The pilus assembly protein posed the problem of an exposed β-strand, whose backbone offered hydrogen bonds while the surface around it mixed hydrophobic side chains with charges of both signs. A binder had to pair with that strand and accommodate both kinds of neighbour. All structures and binding outcomes here were computed, and none was measured.

Target sequence: MKHLWAWVGFYLFCGMAQAGPQIGVGVVYDYLDGDKSTYMKRVFNGGTSTAFVKVNILEIIYNEDGTYQEVPLQNQASAMAKDGLMASPARLIVPANGMQGTRLLFMGNRDKERYFRVRFVPVVPEAEDEFAVSAEEREEYKKERVAAGVKVLAGYGTVFFVRPKDTRFETVIDDSASRYVMRNNGNSVLVLDEFKDCAVKKENDCRPTTKHHVMAGRAFSFDKEAGREYRFTLIEGGQSKTVEIKG

Starting minibinder, 69 residues: SKELLKILEFKKKGRDIKIELFKRKDGNRIIRLEIDDGDYLLLIDIEYDPKKVTEKQAFKIVELIIEIV

The predicted pose of the binder on its target:
């Protein structure tokens, strides 16, 4: 009986998710090179109707204990003192089976790496949302209804890395018999992509593949286990290499 | 504009869950579900007509989404 109710709820959710816009943002981590000030981000719509997408940006402040907080951008004081990441346009109208782009522009100090949450939020448009559509088009969209009087819209909060102007990588490895330690002595985030932890003796016996970001001044480490092997792609900006480690 | 009616925050399966219920000017309700696994965010808005769908029914949809994602 429990699985029957789960199937009923799942069918209702799938039906509602298939009726209307369904946006995608491609990758959920984006990196702005130190010599660049703009980045083109695409928003895709694989749904059956137009997506009206708001782009909202907050700065991420990472604490030493691994927690973080998201703070509003400080861009009120003066136009000449703009600081942070902006999206232009911040409102996207994405046709069914189409895509639209927004330009992410960074202005401000580039001595240290900065981090931003970029929220891509599909909404039912209102006049105050400032979408470039007519009042008639807004009212037509509002009259749309799905079965059971419910509409579900799914969006994403991506992470945007603004690399320092003079980006420098200095990855220090301490690879002992029992422990692997990777320290980021550079000034920009390292990426361990597709980190795999697999049994040597058993084919296809791998733990879930993971991705790790190692921010400047931080470290990634793990204890080696006998009979296991480890593999990942180390990414240092535009350069990558495969790393293989035996337990 | 929207009026905030409720906020719920809790952890489940190692993820931070935030749920906000809004009332829109036209009388519809929006539940905003944020799922944060320490990485990127999944943001889900559930809009419903309170004349057709009860708040309890809408929150059961939210519970199902949390369980399957």
């Amino acid at each position: 009986m429990k699985h029957l109710w789960a199937w009923v709820g799942f069918y209702l959710f799938c039906g509602m998710a298939q009726a209307g816009p369904q946006i995608g943002v491609g990758v959920v981590y984006d990196y702005l090179d130190g010599d660049k000030s703009t980045y083109m981000k695409r928003v895709f719509n694989g749904g059956t109707s137009t997506a009206f997408v708001k782009v909202n940006i907050l700065e991420i402040i990472y604490n030493e204990d691994g927690t973080y907080q998201e703070v509003p951008l400080q861009n009120q004081a003066s136009a000449m003192a703009k600081d942070g990441l902006m999206a232009s346009p911040a409102r996207l109208i994405v046709p069914a089976n189409g895509m639209q782009g927004t330009r992410l522009l960074f202005m401000g100090n580039r001595d240290k790496e900065r981090y931003f949450r970029v929220r891509f939020v599909p909404v039912v448009p209102e006049a105050e949302d400032e979408f470039a559509v007519s009042a008639e088009e807004r009212e037509e969209y509002k009259k749309e209804r799905v079965a059971a009087g419910v509409k579900v819209l799914a969006g994403y909060g991506t992470v945007f890395f603004v690399r320092p102007k003079d980006t420098r990588f200095e990855t220090v490895i301490d690879d002992s018999a029992s422990r692997y330690v990777m320290r980021n002595n550079g000034n920009s985030v390292l990426v361990l992509d597709e980190f795999k932890d697999c049994a040597v003796k058993k084919e296809n016996d791998c733990r879930p593949t993971t991705k790790h970001h190692v921010m400047a001044g931080r470290a990634f480490s793990f204890d080696k286990e006998a009979g296991r092997e480890y593999r990942f792609t180390l990414i240092e900006g535009g350069q990558s290499k495969t790393v293989e480690i035996k337990g | 504009s929207k009026e905030l009616l409720k906020i719920l925050e809790f952890k489940k399966k190692g993820r931070d869950i935030k749920i906000e219920l809004f009332k829109r000017k036209d009388g519809n309700r929006i539940i905003r579900l944020e799922i944060d696994d320490g990485d990127y965010l999944l943001l889900i808005d559930i809009e419903y007509d309170p004349k057709k769908v009860t708040e309890k029914q809408a929150f059961k949809i939210v519970e199902l989404i949390i369980e399957i994602v």

In the starting model, the binder's fourth strand paired with the target's backbone from K151 to G157, and its helix lay against target F10 and F13. Each variant was made from the incumbent, the best design up to that point, and compared with it. Mutated positions always belong to the binder.

The first variant changed E to F at position 34, on the third strand, where the glutamate formed a salt bridge with target R119. Predicted binding was about the same, and the incumbent stayed. The phenylalanine only grazed R119, suggesting that the charge pair was dispensable.

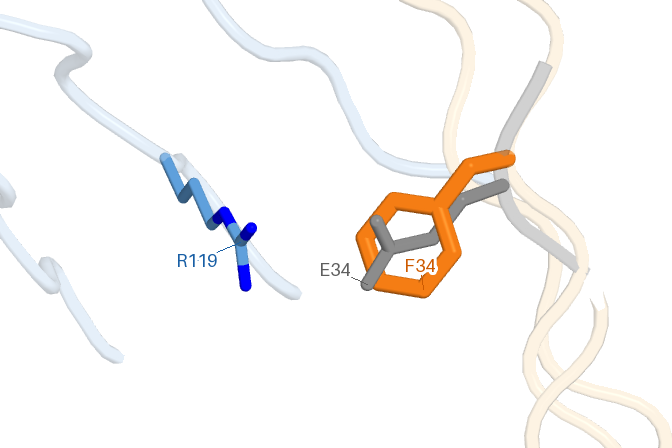
E to F at position 34 beside target R119, with the old side chain gray, the new one orange and target residues blue. In every panel, a dashed line is a polar contact in that particular model; the description keeps to bonds found in a majority of the models.

Two mutations came together next: D to E at loop position 39, and L to K at position 43 on the pairing strand. D39 had hydrogen-bonded to target Y29 and R117, while L43 had rested against target R119, G155 and Y156. The variant was an equally good predicted binder and was not kept. Its pose differed, however: E39 paired with the backbone of target G157, and K43 bonded to that of P122 and L153. The tie therefore said little about either mutation in the original pose.

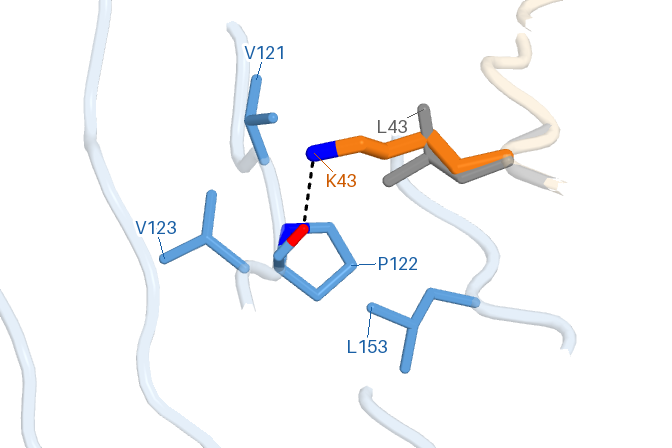
L to K at position 43 near target V121, P122, V123 and L153, with the old binder laid onto the new pose.

Changing E to G at position 34 removed the side chain that paired with target R119. This made a comparable predicted binder, leaving the incumbent in place. Glycine held no steady contact, but binder D36 gained a salt bridge with target R117, which may have compensated.

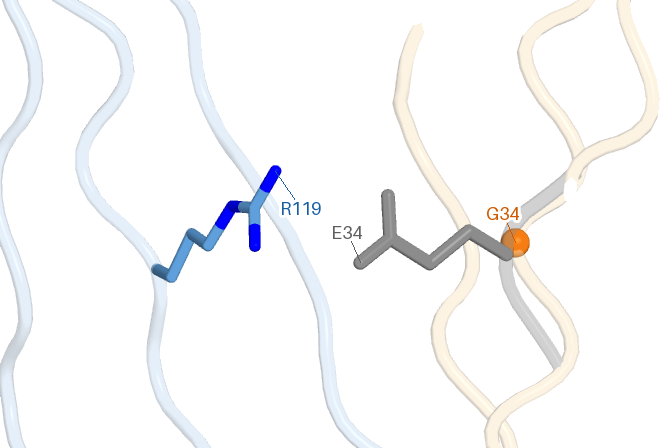
E to G at position 34, shown with target R119.

On the pairing strand, I to T at position 46 replaced a residue packed against target V152. Predicted binding hardly moved, and isoleucine was retained. Threonine merely brushed target V150, K151 and V152; its β-branched shape, well suited to strands, may explain the tolerance.

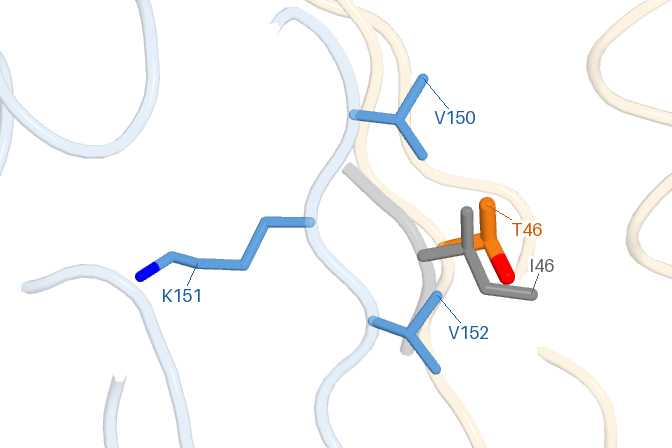
I to T at position 46 beside target V150, K151 and V152.

V to I at position 53 enlarged a loop residue lying against target G149 and V150. The result was a poorer predicted binder and was dropped. Isoleucine kept only the V150 contact, while three charged binder residues came near target R145. The extra carbon may have shifted how the loop sat.

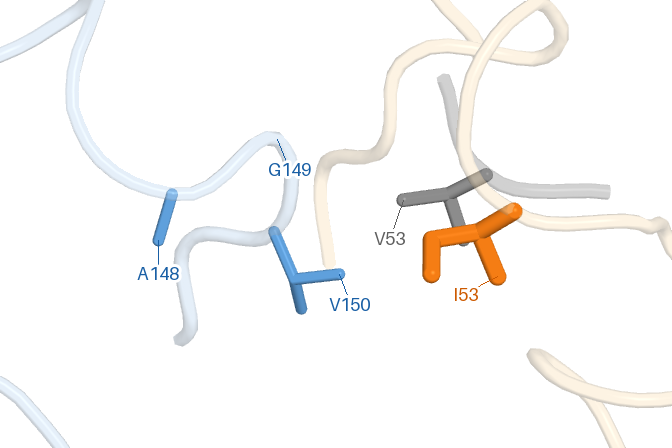
V to I at position 53 near target A148, G149 and V150.

On the second strand, R to Y at position 24 replaced an arginine salt-bridged to target E126. This variant was a better predicted binder and became the incumbent. The tyrosine itself only skimmed target R145, but binder E47 gained a salt bridge with that arginine, and binder K52 settled against target G149. Removing a positive charge near R145 plausibly eased its approach.

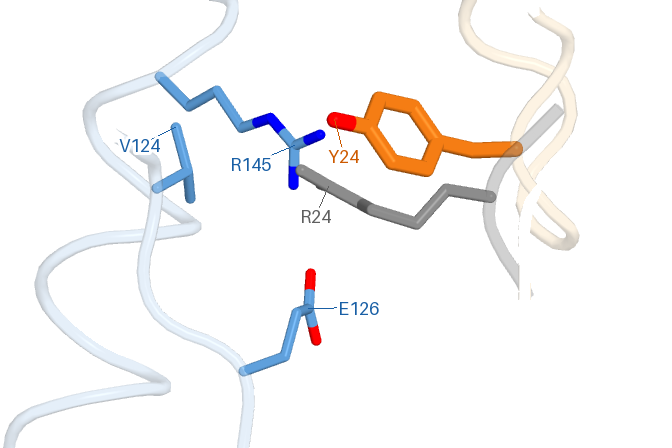
R to Y at position 24 with target V124, E126 and R145.

L to F at position 41 altered a pairing-strand residue that contacted target R117 and G157. A poorer predicted binder resulted, so leucine stayed. The ring preserved those contacts and reached target R119, but binder L43 lost its packing against R119, G155 and Y156. The added bulk seemed to crowd out its neighbour.

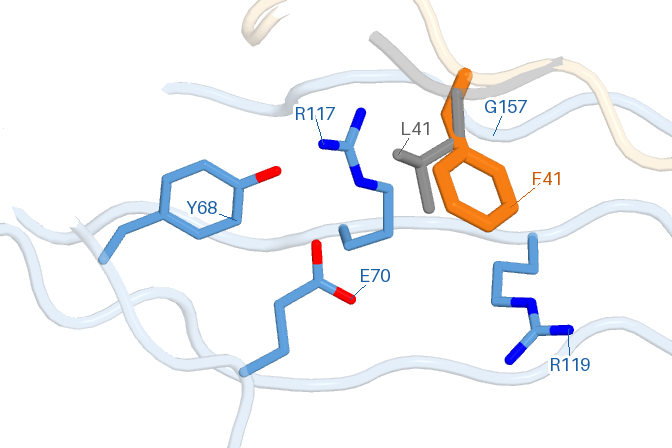
L to F at position 41 among target Y68, E70, R117, R119 and G157.

At the N-terminus, S to T at position 1 replaced a serine in marginal contact with target E128. The variant was a poorer predicted binder and was set aside. Threonine touched E128 just as lightly, so the contacts offered no explanation.

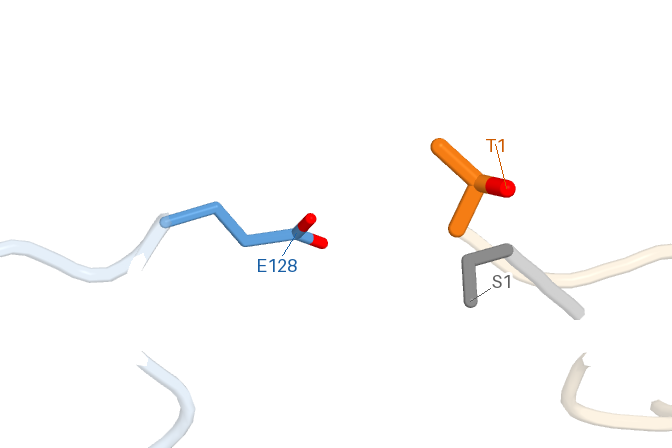
S to T at position 1 beside target E128.

Another variant combined D to Q at loop position 26 with I to F at position 46. D26 had lightly touched target R145, and I46 had packed against target V152. Together they gave a far poorer predicted binder, and neither was kept. Q26 had no steady contact, and F46 spread across target V150 and V152, while binder L41, K52 and V53 each lost packing. The ring may have disturbed the strand's seating, but the lost charge could also have contributed.

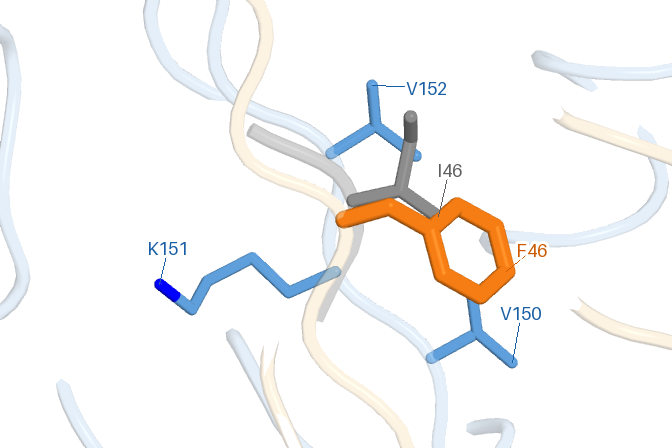
I to F at position 46 against target V150, K151 and V152.

In the helix, I to T at position 61 replaced a residue that only grazed target V150 in the incumbent. The variant was discarded as a much poorer predicted binder. Threonine made no lasting contact, and binder K52 left target G149. Losing so light a contact hardly explained the drop; isoleucine may also have supported the binder's own hydrophobic core.

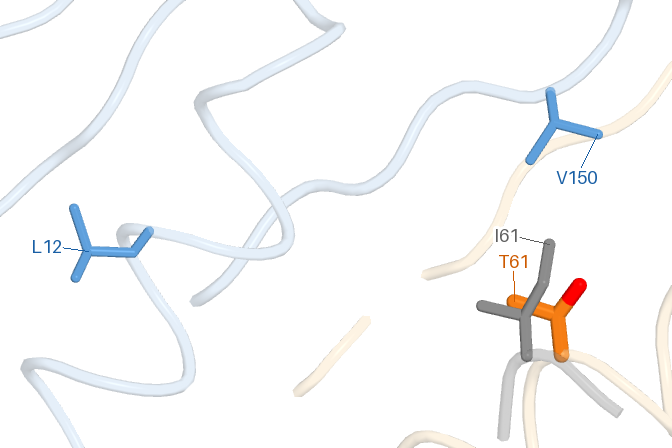
I to T at position 61 with target L12 and V150.

D to L at position 36, on the third strand, was paired with D to N at position 45. D36 had hydrogen-bonded to and packed against target Y68, and D45 had paired with the backbone of target L153. This better predicted binder took over as incumbent, carrying both mutations alongside Y24. L36 sat only loosely by target Y68 and R117, while N45 kept the backbone bond. Removing two carboxylates may have lowered the cost of shedding water, though neither mutation was tested alone.

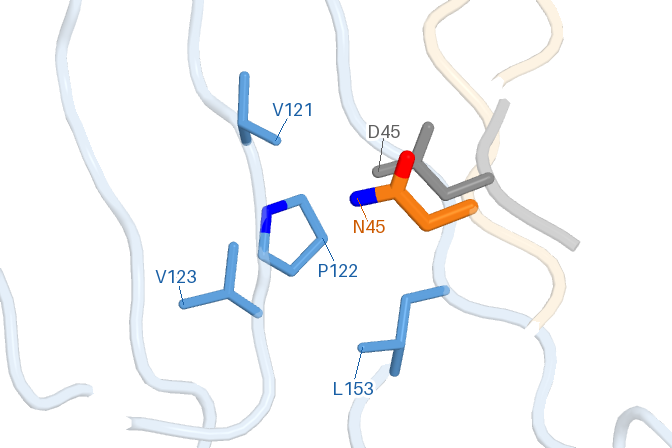
D to N at position 45 near target V121, P122, V123 and L153.

V to Y at position 53 again replaced the valine against target G149 and V150. It proved a poorer predicted binder, and valine remained. Tyrosine kept both contacts, but binder I44, Y48 and K52 lost theirs with target A154, V150 and G149, respectively. As with isoleucine, a larger side chain apparently fitted less well.

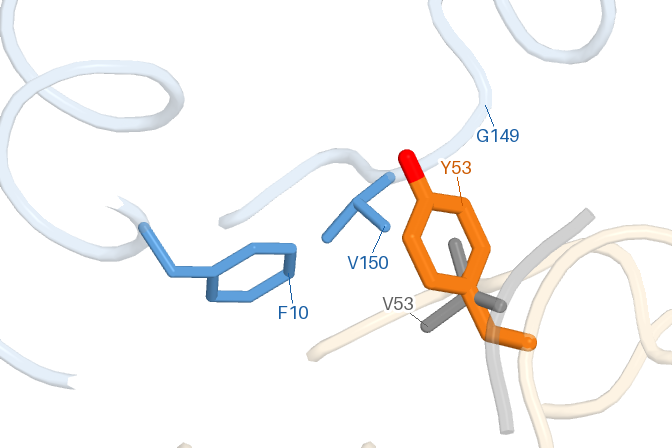
V to Y at position 53 with target F10, G149 and V150.

S to G at position 1 trimmed a serine that by then had no steady target contact. The variant was neither a better nor a poorer predicted binder, and was not adopted. Glycine's backbone hydrogen-bonded to target E128, perhaps offsetting the loss of packing between binder I44 and target A154.

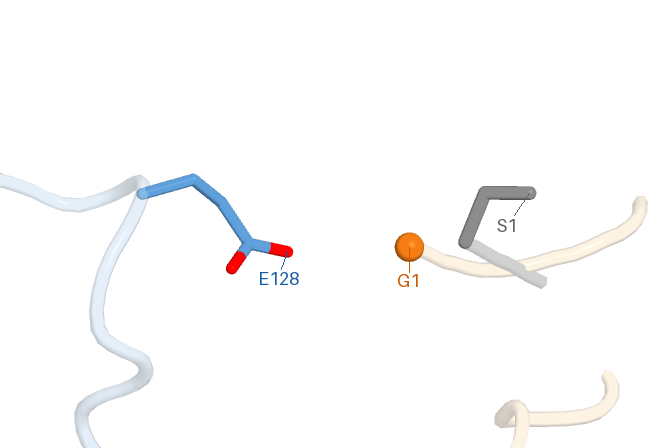
S to G at position 1 beside target E128.

E to Y at position 47 replaced a pairing-strand residue that formed a salt bridge with target R145 and a backbone bond with target K151. A better predicted binder emerged and became the incumbent. Tyrosine preserved the backbone bond, packed against target V124, R145 and L153, and hydrogen-bonded to the V124 backbone; binder D49 also gained contact with target V146. A ring with a polar tip probably suited this mixed surface better than a carboxylate did.

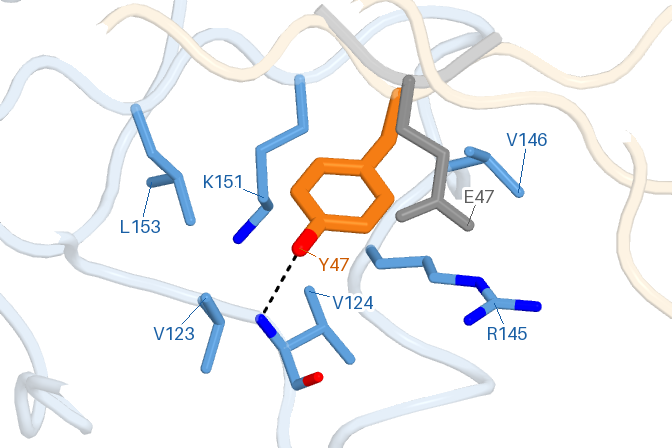
E to Y at position 47 among target V123, V124, R145, V146, K151 and L153.

E to D at position 34 was combined with K to S at loop position 52. E34 had paired with target R119, while K52 had bonded to the backbone of target A147 and lain against G149. Predicted binding was essentially unchanged, and the incumbent stood. D34 kept the salt bridge, S52 had no steady contact, and binder D49 lost its backbone bond to target G149, suggesting that these loop contacts were not essential.

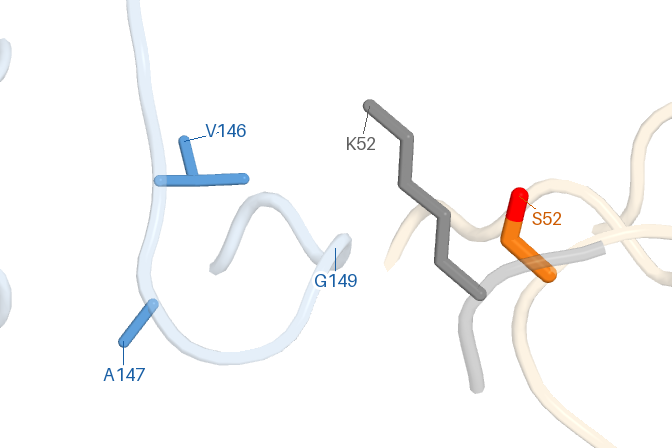
K to S at position 52 near target V146, A147 and G149.

The best design overall carried Y24, L36, N45 and Y47. It was a far better predicted binder than the start, with a confidently modelled interface in which binder Y24 packed against target R145, D26 formed a salt bridge with it, and N45 also bonded to the backbone of target P122.

Final sequence: SKELLKILEFKKKGRDIKIELFKYKDGNRIIRLEILDGDYLLLINIYYDPKKVTEKQAFKIVELIIEIV

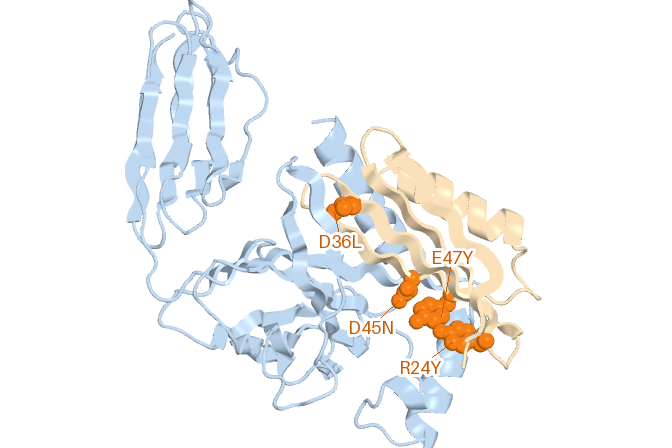
The final complex, with the target pale blue, the binder pale orange and side chains that differ from the start as orange spheres.

The predictions favored a binder strand paired with the target through positions 41, 43, 45 and 47, with hydrophobic residues at 42, 44 and 46 covering target Y156, A154 and V152, and helix residues 64 and 65 covering target F13 and F10. Around target R145 they favored tyrosines at 24 and 47 over the original charged residues, and they preferred neutral residues at 36 and 45 as a pair. Leucine suited position 41, valine 53 and isoleucine 61, while position 34 tolerated varied side chains. They disfavored an aromatic ring at 41, extra bulk at 53, threonine at 1 or 61, and the combination of glutamine at 26 with phenylalanine at 46.